The binder covers a patch of loops and helices on a thioredoxin domain-containing protein from Bacteroidota, a surface where aromatic rings lie beside exposed backbone and polar side chains.

Target sequence: MKYFALFAFTVLFSLQIQAQKVVVYDNYTALEKAVLSDVNTTYVVNFWATWCAPCVKELPHFEQLNSENKKVKVVLVSLDFQNQYEAKLLPFLKKKDIKSEVVLLTDKDYNTWLPAVDKDWSGSIPATLIIKNGKKVFVEKMFASYDELNQYVNSTIN

Starting minibinder, 83 residues: QVAPPDETFDVRDPERTKAVIEALLEDMLGGKKDPKLVKILEDLTFYALEAIAEEREGEEGAYTFTAAEIADLAAEFLDEAQQ

Folding the sequences together gives this model.
């Protein structure tokens, strides 16, 4: 056996375990167009941050929704600041083994984009936006269980 | 004057603590009306105070913060939000 064959095996084993990357959007309209615009997809959009204790507490319910409810795609929109991306957000997603799509929104024009999500949004998180066929339903609440979240989503999209 | 710098606030009283955060932020904005920004920074500041209190668990006064401490934290977050 030649040393070249052993070297080829070691190169193949170095196939990267890709660190999770999160696309950063500094504008909500750009995020919406890039991430939330497939007319054949029903989105469950969760607005959260690593510093938001009730957001973090409910996050497992959204992970379970994404894996078990085949009618929806969960998108986790983080409101962490840009300087928290490498220091807080990425380590958190790795530690919690987050499988849902995550994007970081750093849009600082709060008076434009918050009403674009929902005109009556106070700015509190956690908050959930459901999009089906361009129809939007918004709720400003923490879901206490997966069953509560899943029943709410199913009742909204049906 | 929103509050004397030495006045203390307990994060386990969220209504009173959030009220002073809101007032401090509004004062820092110099009368500029920005209720969405204020609400986001109020929640961020309050959750950060809770996280600090949890790190202090078991210490005397772990859950209490002075208006000066709250103002310093809120100002830092306001600066971050406006970069």
């Amino acid at each position: 056996m030649k040393y070249f064959a052993l070297f080829a095996f070691t190169v193949l084993f170095s196939l990267q375990i890709q660190a999770q990357k999160v696309v950063v959007y500094d504008n909500y309209t750009a995020l919406e167009k890039a991430v939330l615009s497939d007319v054949n997809t029903t989105y469950v959009v969760n607005f959260w941050a690593t510093w938001c204790a009730p957001c973090v507490k409910e996050l497992p319910h959204f992970e379970q929704l994404n894996s078990e409810n085949k009618k929806v795609k969960v998108v986790l929109v983080s409101l962490d600041f840009q300087n928290q991306y490498e220091a807080k957000l990425l380590p958190f997603l790795k530690k919690k083994d987050i499988k849902s799509e995550v994007v970081l929104l750093t849009d600082k024009d709060y008076n434009t984009w918050l009403p674009a999500v929902d005109k009556d949004w106070s700015g509190s998180i956690p908050a959930t936006l459901i999009i089906k066929n361009g129809k939007k339903v918004f709720v400003e609440k923490m879901f206490a269980s997966y069953d509560e979240l899943n029943q709410y989503v199913n009742s909204t999209i049906n | 004057q929103v509050a004397p710098p030495d006045e203390t606030f307990d994060v386990r009283d969220p209504e009173r603590t959030k009220a002073v955060i809101e007032a401090l932020l509004e004062d820092m904005l110099g009368g500029k009306k920005d209720p969405k920004l204020v609400k986001i920074l109020e929640d961020l500041t309050f959750y950060a105070l809770e996280a600090i209190a949890e790190e202090r668990e078991g210490e005397e006064g772990a859950y209490t913060f002075t208006a000066a401490e709250i103002a310093d934290l809120a100002a830092e977050f306001l600066d971050e939000a406006q970069q």

The target's W51, F81 and Y110 supply the main rings, and a loop from W121 to I125 runs nearby. The binder lays helix 2 across this patch, with helix 3 reaching the target's F81.

All structures and outcomes here come from a structure prediction model, with nothing measured. Each design makes one swap in the template, meaning the best design so far.

## Design 1: L37V

Problem: Is the L37V variant worse at binding than the template?

Solution: Yes, it is predicted to be far worse, and the template stays. L37, on binder helix 2, rests against the target's Y110. With valine, the binder cannot be placed with confidence, so its new contacts are unknown. Leucine's particular length and shape may be what fits the ring.

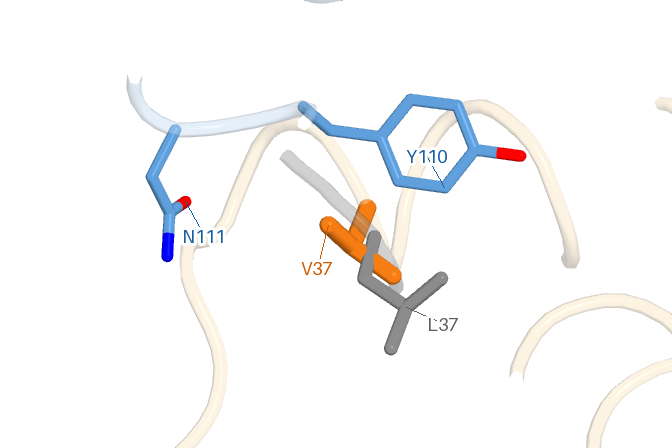
L37V near the target's Y110 and N111, with the old side chain gray, the new one orange and target residues blue. The close-ups each come from a single predicted structure, whose polar contacts are dashed; the text counts only contacts that most of the models share.

## Design 2: K39T

Problem: Does the K39T variant gain or lose affinity compared with the template?

Solution: It loses predicted affinity, so lysine stays. K39, on binder helix 2, lies along the target's G123 and S124, while the threonine variant yields no reliable arrangement. A short, branched side chain probably reaches that loop less well, and it is also less suited to a helix.

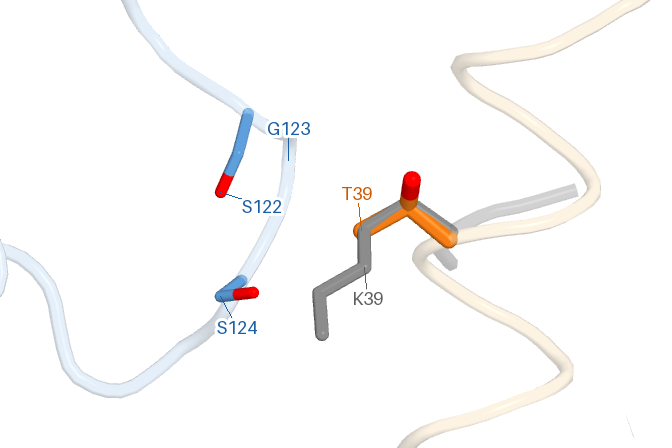
K39T beside the target's S122, G123 and S124.

## Design 3: D43Q

Problem: How does D43Q alter the interaction between binder and target?

Solution: The modelled interaction is greatly enhanced, and this design becomes the template. D43, on binder helix 2, only grazes the target's W51, S124 and I125. Glutamine settles against S124 and forms hydrogen bonds to the target backbone at G123 and I125. Its extra length and its amide, which can both donate and accept hydrogen bonds, likely suit this exposed loop.

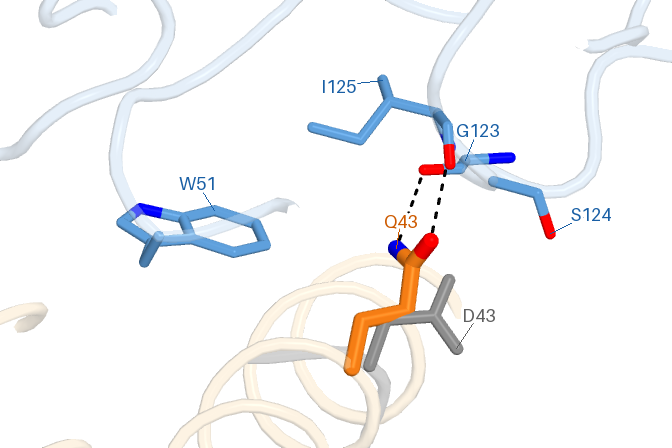
D43Q with the target's W51, G123, S124 and I125.

## Design 4: A81Y

Problem: What's the binding verdict on A81Y?

Solution: Indifferent: no real change is predicted, and alanine stays. A81, on binder helix 3, touches the target's F81. Tyrosine keeps that contact, reaches the target's K108 and Y110, and forms hydrogen bonds with K108. However, the backbone of the binder's Q83 loses its own bond to K108, which may offset the additions.

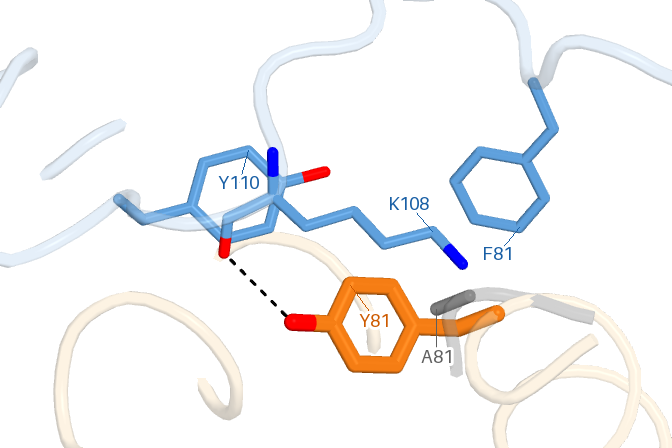
A81Y with the target's F81, K108 and Y110.

## Design 5: L41M

Problem: Is the L41M variant a poorer binder than the template?

Solution: No, it is computed to be equivalent, and the swap is not kept. L41, on binder helix 2, just brushes the target's F81. The longer methionine makes fuller contact with the ring, but that apparently adds little.

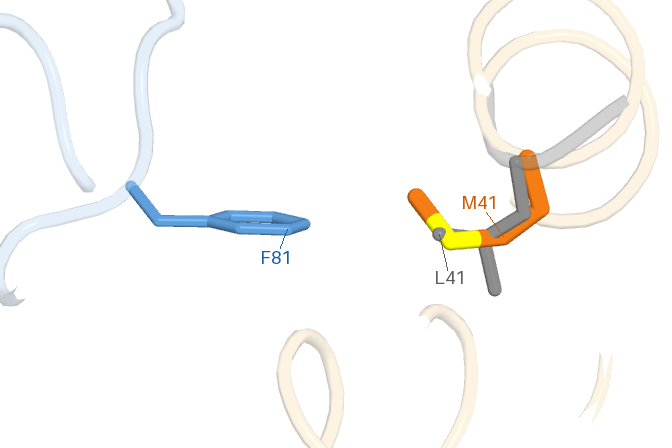
L41M next to the target's F81.

## Design 6: Q43M

Problem: What does Q43M do to the strength of the complex?

Solution: It sharply weakens the predicted complex, so glutamine stays. Methionine fits against the target's S124 and I125 but cannot reproduce glutamine's hydrogen bonds to the backbone of G123 and I125. The two side chains are similar in length, which suggests that the amide matters more than simply filling the space.

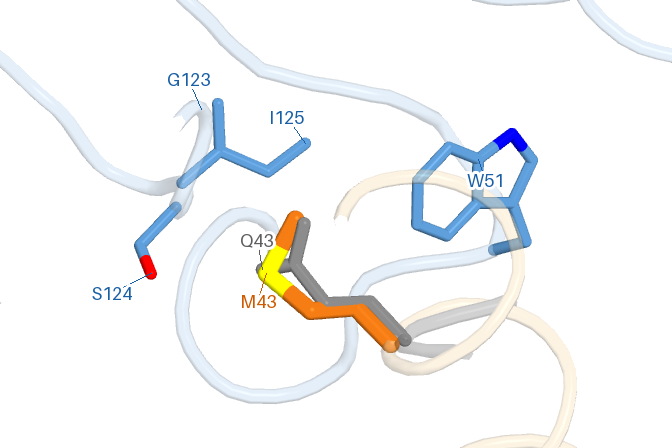
Q43M among the target's W51, G123, S124 and I125.

## Design 7: K36E

Problem: Does the K36E variant bind worse than the template?

Solution: Yes, far worse in the prediction, and the swap is dropped. K36, on binder helix 2, lies against the target's Y110, N111 and L114 and donates a hydrogen bond to the backbone of W121. The glutamate variant has no dependable structure to inspect. Being shorter, negative and unable to donate that bond, glutamate probably fills neither role.

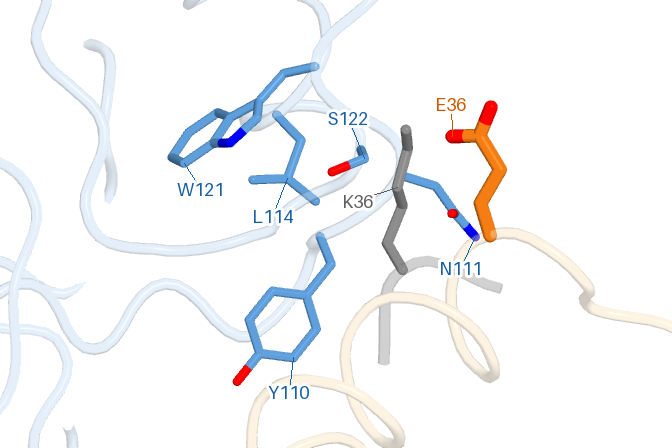
K36E with the target's Y110, N111, L114 and W121.

## Design 8: L44K

Problem: Does L44K raise or lower affinity relative to the template?

Solution: It raises the expected affinity and joins the template. On binder helix 2, leucine and lysine both press against the target's W51 and F81, and the binder's Q43 actually loses its bond to the target's G123. The contacts therefore do not explain the gain. One possibility is that lysine's carbon chain preserves the packing while its positive tip favors the nearby rings.

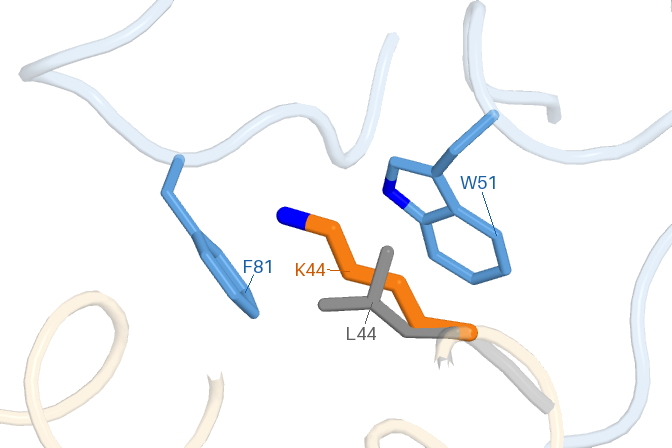
L44K beside the target's W51 and F81.

## Design 9: K33D

Problem: How does K33D change the interaction with the target?

Solution: It leaves the predicted interaction essentially unaltered, and the template stands. K33, in a binder loop, has no lasting contact with the target. Aspartate lightly touches the target's N111, and the binder's K44 gains a hydrogen bond to the target's Q84, without evident benefit.

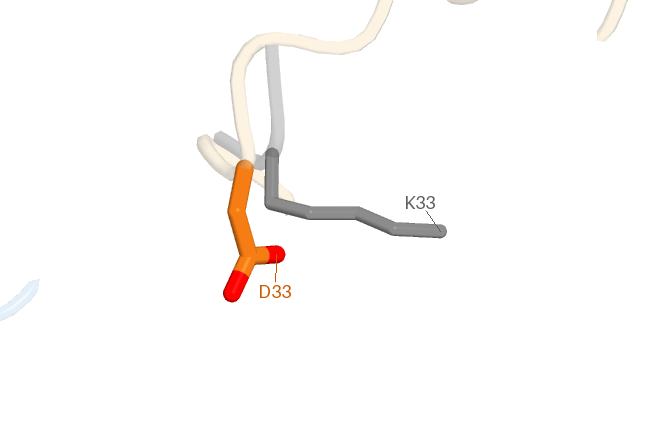
K33D, with no target residue close enough to be drawn.

## Design 10: K44R

Problem: What's the verdict on binding for K44R?

Solution: Indifferent: predicted binding is about the same, so lysine remains. Arginine keeps the contact with the target's W51 but gives up F81, while the binder's Q43 recovers its bond to the target's G123. Either long, positive side chain seems to serve at this spot on helix 2.

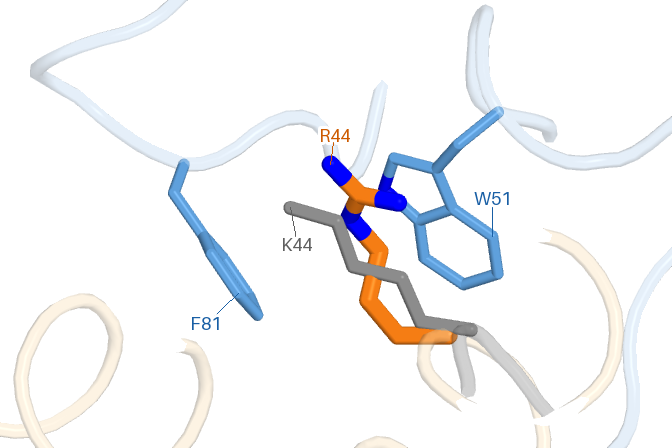
K44R beside the target's W51 and F81.

## Design 11: A19E

Problem: Does A19E make a poorer binder than the template?

Solution: No, the prediction is an equivalent binder, and the swap is left out. Position 19 is on binder helix 1, where neither alanine nor glutamate makes sustained contact with the target. That probably explains why the added charge is tolerated.

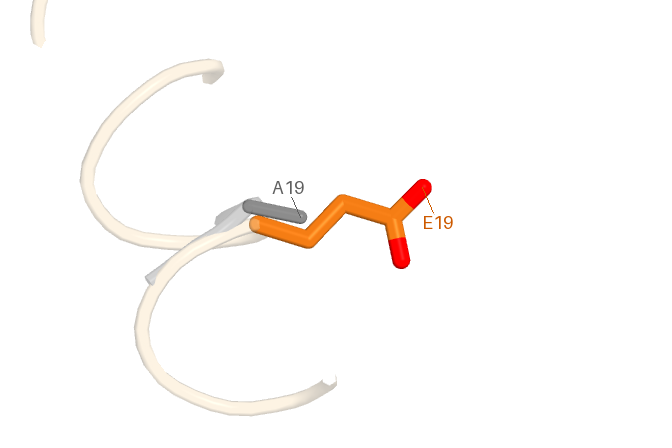
A19E, with no target residue near enough to appear.

## Design 12: L37W

Problem: What effect does L37W have on the strength of the complex?

Solution: It greatly weakens the modelled complex, so leucine stays. Tryptophan still meets the target's Y110, the binder's K36 adds contact with the target's P115, and the binder's Q43 regains its bond to G123. These contacts do not account for the loss. With both smaller valine and larger tryptophan faring badly, position 37 appears to need a close match in size and shape.

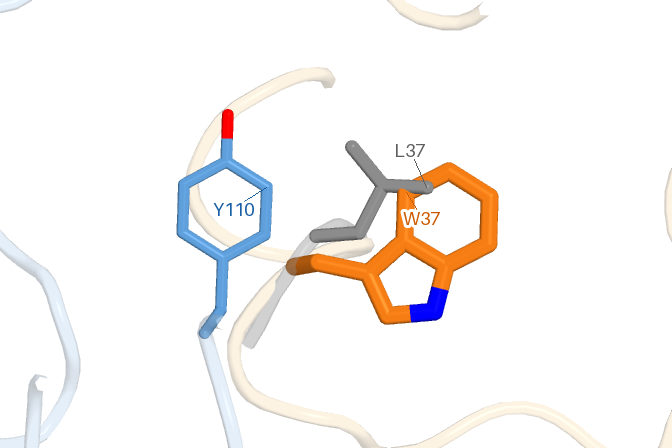
L37W next to the target's Y110.

## Design 13: F77L

Problem: Is the F77L variant worse at binding than the template?

Solution: Yes, its predicted binding is worse, and phenylalanine is retained. From binder helix 3, both side chains only skim the target's F81, so the contacts offer no explanation. The larger ring may help support the binder's own fold.

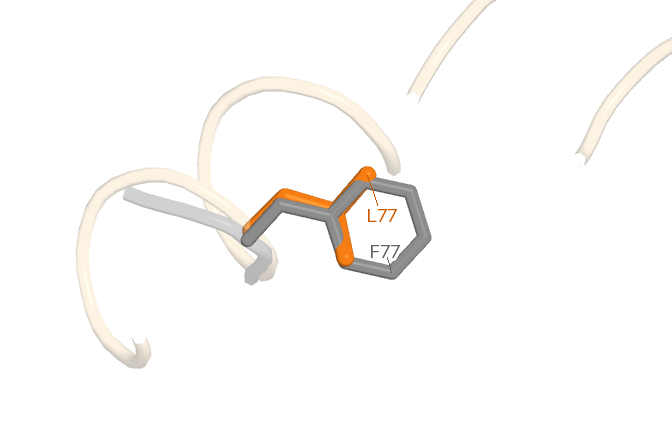
F77L, with no target residue close enough to be shown.

## Design 14: E80K

Problem: Does the E80K variant gain or lose affinity for the target?

Solution: It loses computed affinity, and the template is unchanged. E80, on binder helix 3, leans on the target's F81, whereas lysine makes only glancing contact with F81 and N83. Looser packing, the reversed charge or both could be responsible.

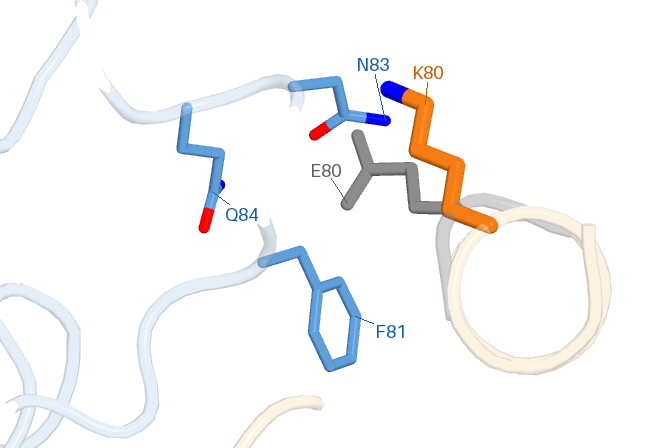
E80K with the target's F81, N83 and Q84.

## Design 15: E80R

Problem: How does E80R alter the interaction?

Solution: The predicted interaction is diminished, so glutamate stays. Arginine forms a hydrogen bond to the target's N83 through its backbone but no longer rests on F81, and the binder's Q43 loses contact with the target's W51. Both positive replacements give up packing on F81, suggesting that glutamate fits this edge better.

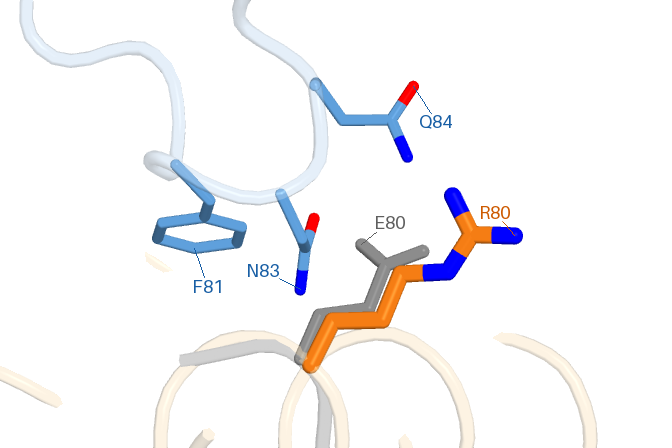
E80R with the target's F81, N83 and Q84.

## Design 16: D34E

Problem: What's the binding verdict on D34E?

Solution: Favorable: stronger binding is predicted, and the swap is carried forward. D34, in the binder loop before helix 2, forms a hydrogen bond to the target's N111. Glutamate hardly touches N111, but the backbone of the binder's K33 now bonds to it. The longer side chain may let the loop settle into a better position.

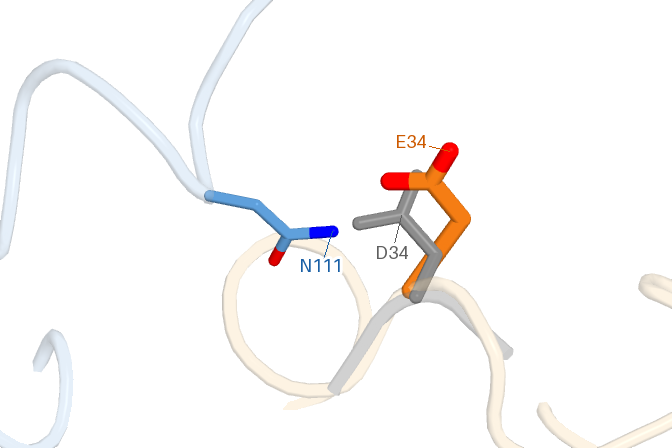
D34E near the target's N111.

## What this target wants

The best design overall combines D34E, D43Q and L44K, and its predicted binding is far better than that of the start.

Final sequence: QVAPPDETFDVRDPERTKAVIEALLEDMLGGKKEPKLVKILEQKTFYALEAIAEEREGEEGAYTFTAAEIADLAAEFLDEAQQ

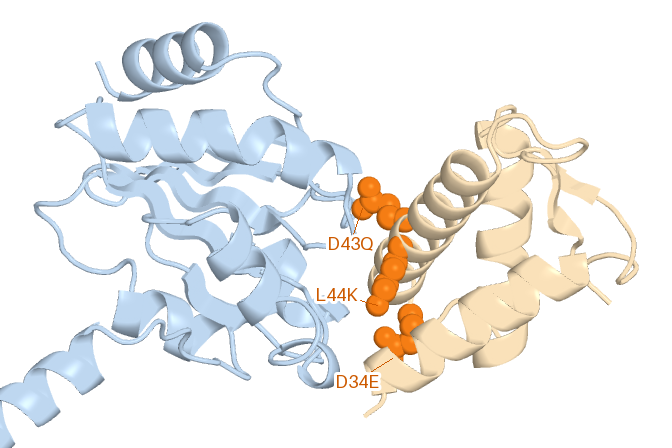
The whole final complex, with the target pale blue, the binder pale orange and side chains that differ from the start as orange spheres.

The predictions favor an interface carried by binder helix 2. Along the target's W121 to I125 loop, they prefer long polar side chains: lysines at binder positions 36 and 39, and glutamine at 43, whose amide bonds to the target backbone. Against the rings, they favor leucine at binder position 37 for the target's Y110, and lysine or arginine at 44 for its W51. The binder's I40 and Y47 also cover this aromatic surface, though no swap tests them.

Around that helix, the predictions favor glutamate at binder positions 34 and 80 and phenylalanine at 77. The swaps tried at 19, 33, 41 and 81 make little difference, even where they add contacts.

The changes to avoid in the binder, according to the predictions, are resizing L37, shortening K39, reversing the charge of K36 or E80, trading F77 for leucine, and giving up the amide of Q43.